Interviewer: The target is a peptidylprolyl isomerase from Clupeocephala.

Target sequence: MGVEIETITPGDGRTFPKKGQTCVVHYVGSLTDGRKFDSSRDRDKPFRFKIGKQEVIRGWEEGVVQMSVGQRAKLTCSPDYAYGNKGHPGIIPPNATLIFDVELLGLE

Starting minibinder sequence: SLIARFRELRLQKGGNAFALYPHQNHLEALEAKKNLSSAEAAKIKMLRSAIRTTKEAIRRLKRLIEEAEEEWDRRFGGQGRIEDQ

Structure prediction before any mutation:
Amino acid sequence: MGVEIETITPGDGRTFPKKGQTCVVHYVGSLTDGRKFDSSRDRDKPFRFKIGKQEVIRGWEEGVVQMSVGQRAKLTCSPDYAYGNKGHPGIIPPNATLIFDVELLGLE
Amino acid sequence: SLIARFRELRLQKGGNAFALYPHQNHLEALEAKKNLSSAEAAKIKMLRSAIRTTKEAIRRLKRLIEEAEEEWDRRFGGQGRIEDQ
């Protein structure tokens, strides 16, 4: 498995992240049972990361690079593309599929 | 193999880096409160420890990734960069 991308709102269809660019996103992360573990929207502060620089999980590295500016999508990340059989203590259980509602606000 | 180790190290670094953000935000929210329960005070200590450990892991992983890149360049550099394998 890997990352599945389901478009919620289309982007411009032509402005895609390139390795090293800063992606500016809003996201909500939840487990398959609906439990939210993180949200930039609750903080009203966009999240910024450099694509291709291993600042996020593999599911985001491979998923967000396929999104164009303005796109909002549901990224479903299998455990192999997230935290695997170990999880991350205090936040992500073992073998967790993670669901992200990600909106690519822009590139910098 | 060196390629497999490089890929595993990069995945571990990505996961640790991504996990750091929600822990830092939670700690910041708790530290802003004027009145903390004993459970909240214990949570602050746990979050500080987790953040420190995660930052240490990120620094160690960065060094290990760099070492793998240098080893590849030394032994196989004529075949291109390890990240392109």

All structures and binding effects here are computed predictions, with no experimental measurements behind them.

The first mutant is A17Y, in the binder's first helix, where alanine rests against target E55. What happens?

Designer: Computed binding goes down, so the starting design remains the incumbent. The mutant cannot be placed reliably on the target, leaving no contacts to explain the loss. A rigid aromatic ring may be hard to fit here.

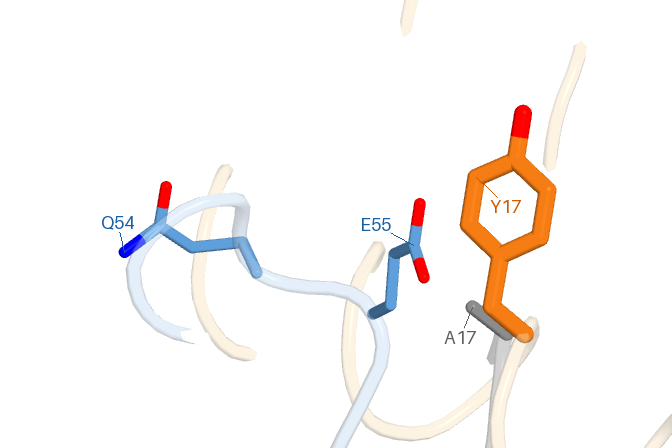
Binder swap A17Y near target Q54 and E55, with the old side chain gray, the new one orange and target residues blue. The close-ups each come from a single predicted structure, whose polar contacts are dashed; the description keeps to bonds found in a majority of the models.

Interviewer: Binder Y21 lies against target R43 and F47. What does Y21R do?

Designer: Predicted affinity is about the same, and tyrosine stays. Arginine keeps F47 but leaves R43. Contacts form elsewhere, including with target H88, while binder K13 loses its hydrogen bonds to the target backbone, so the changes may offset each other.

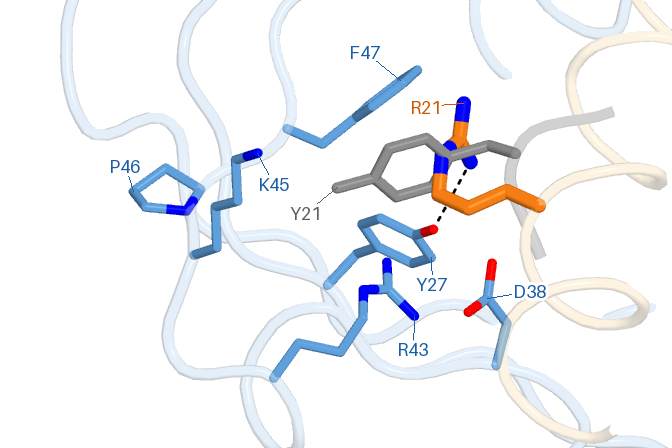
Binder swap Y21R near target D38, R43 and F47.

Interviewer: Binder N25 also touches target R43. How about N25Q?

Designer: It scores level with the incumbent and is not kept. The longer amide simply makes the same contact.

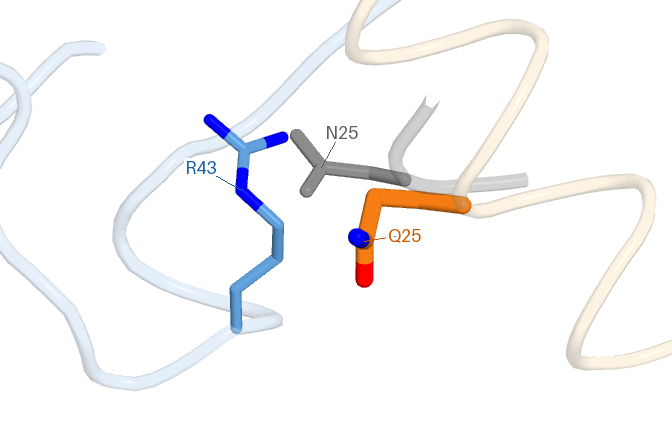
Binder swap N25Q beside target R43.

Interviewer: Binder G15 hydrogen-bonds through its backbone to target Y83. What comes of G15Q?

Designer: A large predicted gain, making this the new incumbent. Glutamine lies against Y83 and hydrogen-bonds to the backbone of target A82. It probably fills space that glycine leaves empty while giving a backbone polar group a partner.

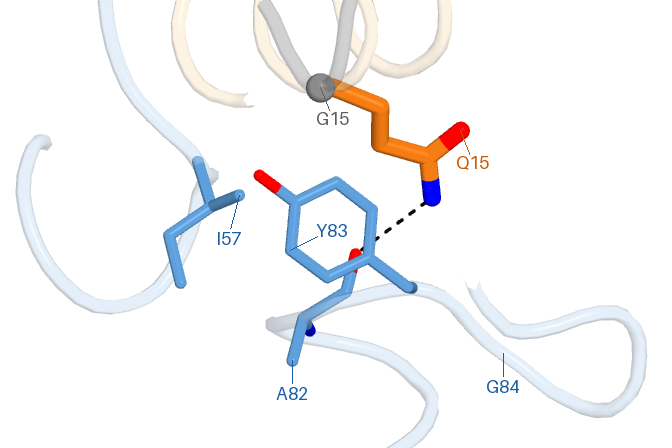
Binder swap G15Q near target I57, A82 and Y83.

Interviewer: Binder L2 has no consistent contact with the target. Does L2F matter?

Designer: Computed binding hardly moves, so leucine remains. Phenylalanine finds no lasting partner either, presumably because it sits too far from the interface.

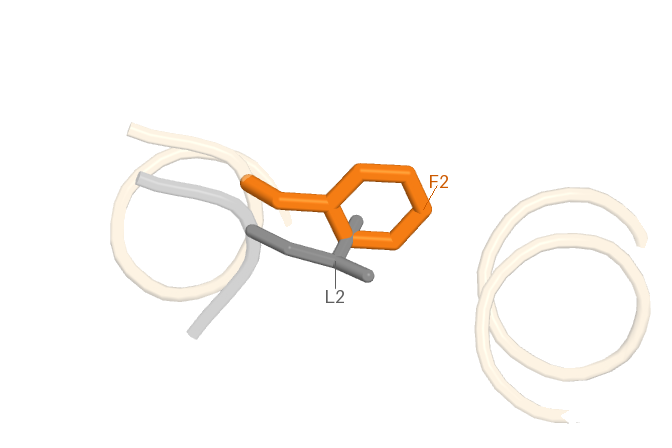
Binder swap L2F, with no target residue close enough to draw.

Interviewer: Binder F18 sits among target F47, V56, I57, W60 and F100. And F18M?

Designer: The modelled interaction is about as strong, and phenylalanine is retained. Methionine loses F47 but reaches the others. A flexible nonpolar chain seems able to stand in for the ring in this hydrophobic pocket.

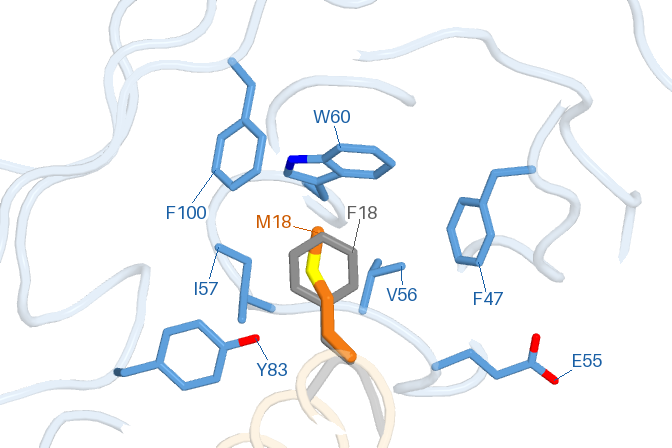
Binder swap F18M among target F47, V56, I57, W60 and F100.

Interviewer: Binder G14 just grazes target Q54, E55, V56 and I57. How does G14R fare?

Designer: It scores far below the incumbent and is dropped. No dependable bound arrangement emerges. My inference is that the helix passes too close to this target loop to leave room for arginine.

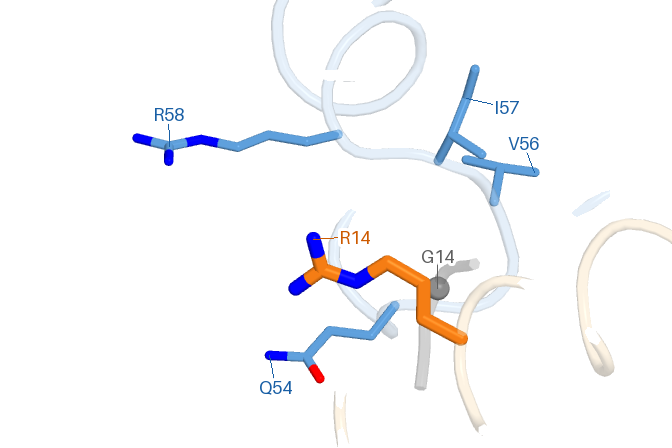
Binder swap G14R near target Q54, V56, I57 and R58.

Interviewer: Binder L11 leans on target R58. What about its isomer, with L11I?

Designer: There is no clear predicted gain or loss, and leucine stays. Isoleucine only brushes R58, suggesting that close packing there contributes little.

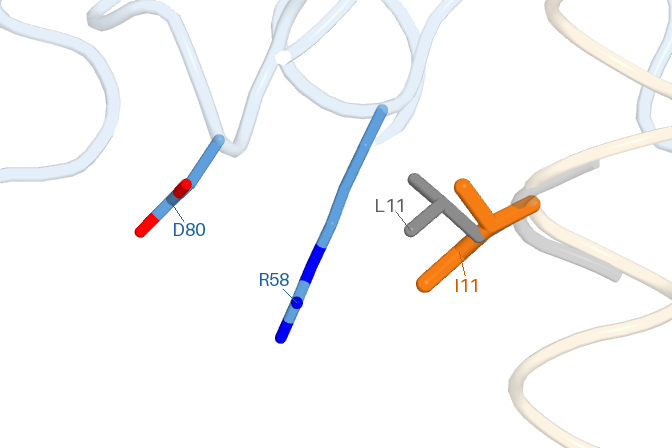
Binder swap L11I near target R58 and D80.

Interviewer: Binder Q15 contacts target Y83 and bonds to the A82 backbone. What follows from Q15L?

Designer: Predicted affinity is much lower, so glutamine keeps its place. The mutant's placement is too uncertain to read contacts from. Leucine's side chain cannot hydrogen-bond and branches earlier, so the site probably favors glutamine's polar tip or shape over bulk alone.

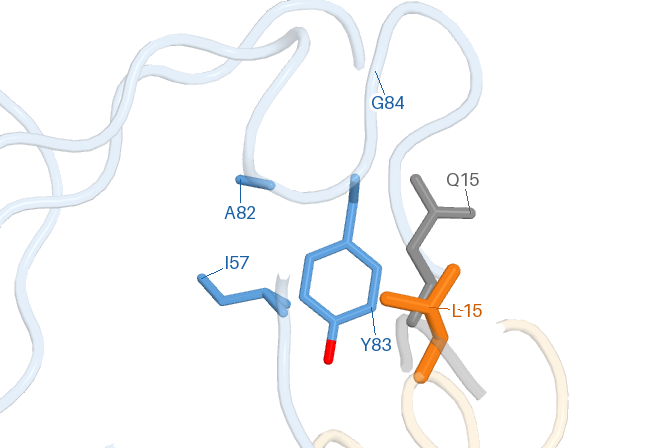
Binder swap Q15L near target I57, A82 and Y83.

Interviewer: Binder N25 still touches target R43. What does N25Q do with Q15 present?

Designer: This time computed binding goes up, and the mutant becomes the incumbent. Q25 keeps R43 and adds a hydrogen bond to target K45, which also forms a salt bridge with binder E28. Those links probably explain the gain. The same swap is neutral with G15, so Q15 may seat the helix in a way that brings K45 within reach.

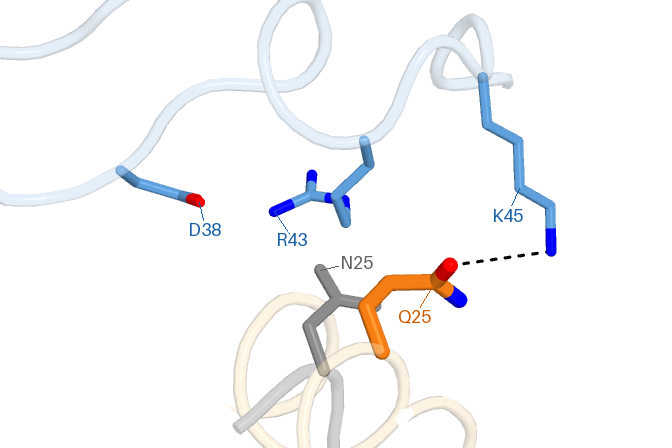
Binder swap N25Q near target D38, R43 and K45.

Interviewer: In this incumbent, binder P22 rests on target D38. What is the effect of P22I?

Designer: The modelled interaction gets stronger, and I22 is carried forward with Q15 and Q25. Isoleucine touches both D38 and target I91, and binder H26 now hydrogen-bonds to D38. Better packing may help, as may removing proline, which lacks the amide hydrogen a regular helix uses. The gain comes despite binder A19 losing its packing against target Y83 and binder R10 approaching the similarly charged target K19.

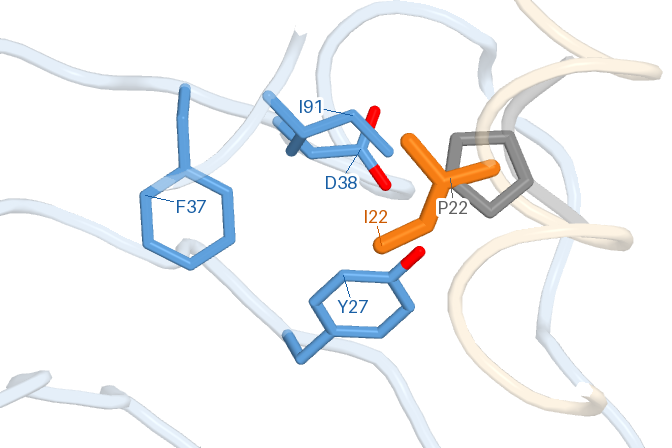
Binder swap P22I near target F37, D38 and I91.

Interviewer: On the binder's second helix, T54 skims target H88. What about T54H?

Designer: Predicted affinity is essentially unchanged, so threonine remains. Histidine meets H88 and hydrogen-bonds to it, but that may only repay the cost of displacing water from these polar groups.

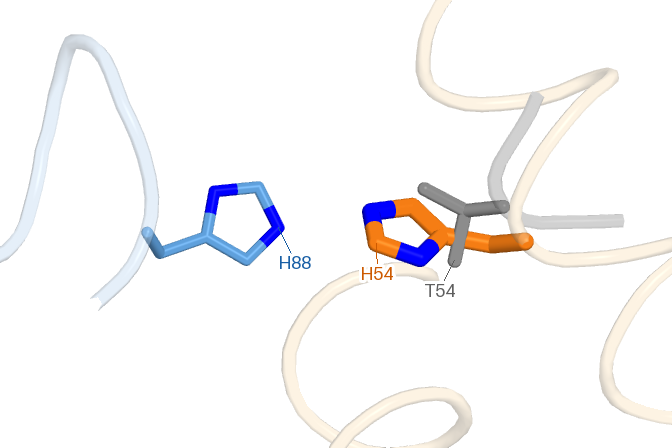
Binder swap T54H beside target H88.

Interviewer: Binder G14 still lightly touches the target loop from Q54 to I57. How does G14R behave in the current incumbent?

Designer: It brings a large predicted loss, and glycine stays. Arginine lies against target Q54 and V56, but binder L11 leaves target R58, and binder K13 loses its bond to the Q54 backbone. That fits a bulky side chain pushing the helix off the loop.

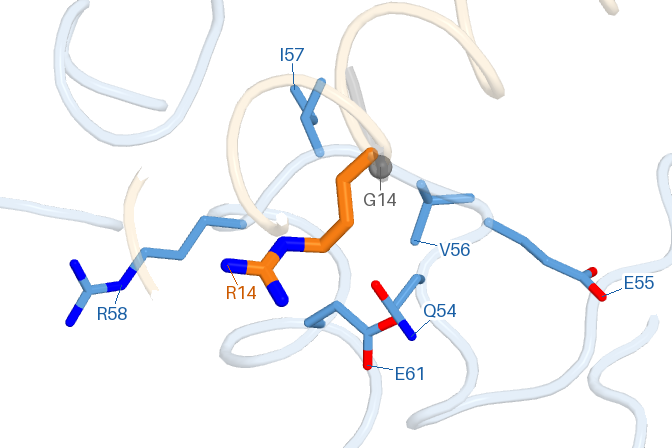
Binder swap G14R near target Q54, E55, V56, I57 and R58.

Interviewer: Binder Y21 now rests on target F47. What does the bigger ring of Y21W do?

Designer: It scores about even with the incumbent and is set aside. Tryptophan keeps F47 and hydrogen-bonds to target Y27, while binder H26 loses its packing against target D38. Tyrosine, arginine and tryptophan all reach F47, which may be enough here.

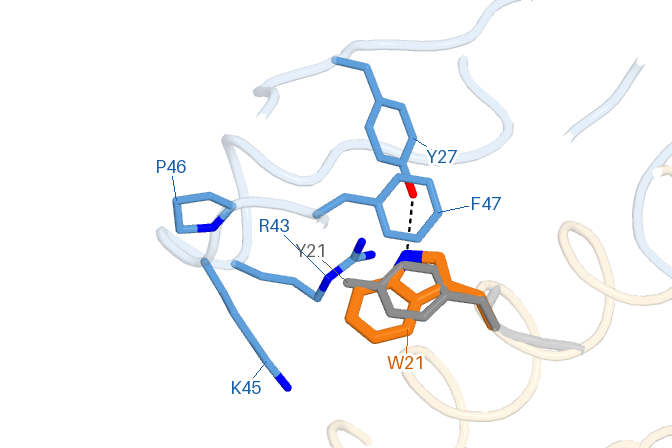
Binder swap Y21W near target Y27, R43 and F47.

Interviewer: Back at binder A17, which touches target E55, what happens with A17R?

Designer: Computed binding holds steady, and alanine is retained. Arginine forms a salt bridge with E55 and bonds to the backbone of target K53. However, binder K13 loses its bond to target Q54, and binder H26 its packing on target D38, perhaps cancelling the benefit. Since arginine is tolerated, the loss with tyrosine in the starting design may reflect shape more than size.

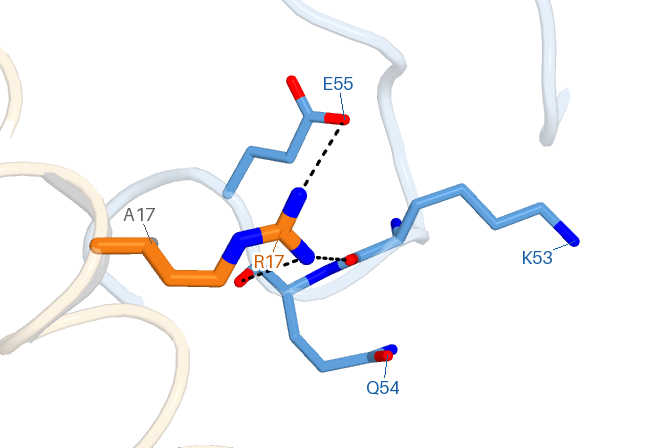
Binder swap A17R near target K53, Q54 and E55.

Interviewer: Binder H23 touches target H88 and I91, with a hydrogen bond to H88. And H23M?

Designer: The modelled interaction barely changes, so histidine stays. Methionine touches both residues without the hydrogen bond, and binder T54 bonds to H88 instead, among other small shifts. Covering this loop may matter more than which residue supplies the bond.

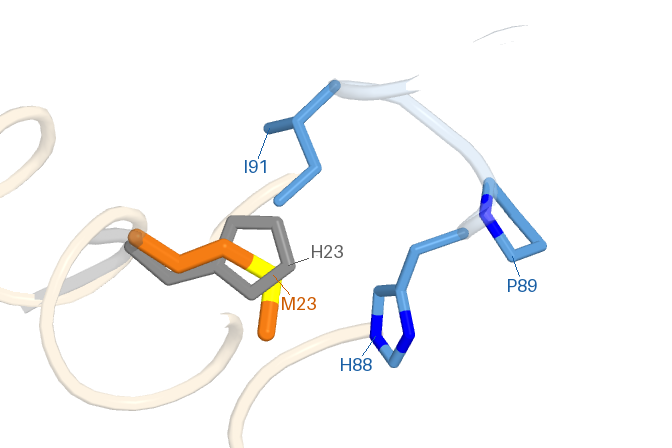
Binder swap H23M near target H88, P89 and I91.

Interviewer: Binder F18 fills the pocket around target W60 and shares a backbone hydrogen bond with target E55. What does F18D do?

Designer: Computed binding goes down sharply, and the incumbent stands. The mutant has no trustworthy docked position. Aspartate is short and charged, so it would probably leave the pocket underfilled and pay heavily to shed its water among nonpolar residues.

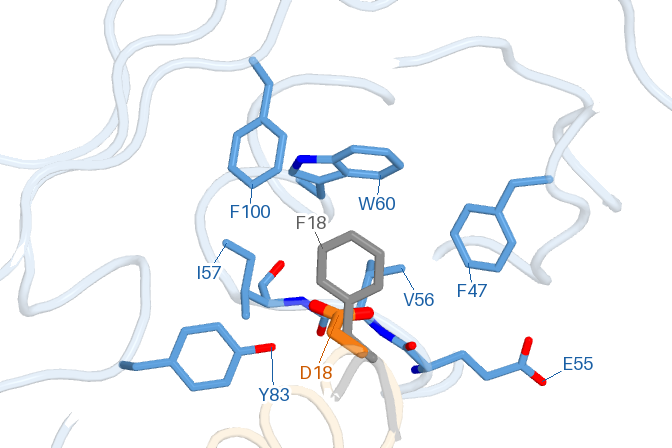
Binder swap F18D, laid onto the incumbent's pose, among target F47, V56, I57, W60 and F100.

Interviewer: Which design comes out best overall?

Designer: The one combining G15Q, P22I and N25Q, whose predicted affinity is far higher than that of the starting design.

Final sequence: SLIARFRELRLQKGQNAFALYIHQQHLEALEAKKNLSSAEAAKIKMLRSAIRTTKEAIRRLKRLIEEAEEEWDRRFGGQGRIEDQ

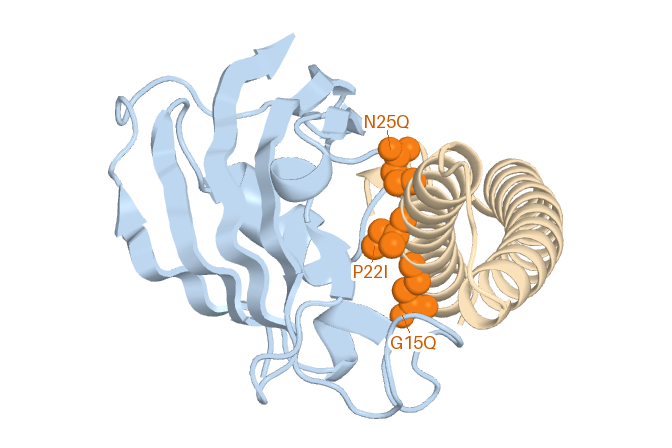
The whole final complex, with the target pale blue, the binder pale orange and side chains that differ from the start as orange spheres.

Interviewer: What does this target want from a binder?

Designer: The predictions favor an interface carried by the binder's first helix, with a large nonpolar side chain at position 18, phenylalanine or methionine, in the target's hydrophobic pocket. Around that anchor they favor glutamine at 15 to meet target A82 and Y83, and isoleucine over proline at 22 against target D38 and I91. Once Q15 is present, they also favor glutamine at 25, which reaches target K45.

Binder positions 11, 21 and 23 tolerate the alternatives tried, and added polar contacts at 17, 21 or 54 bring no predicted gain. The swaps to avoid put arginine in place of the close-lying glycine at 14, leucine at 15, tyrosine at 17 or aspartate in the pocket at 18.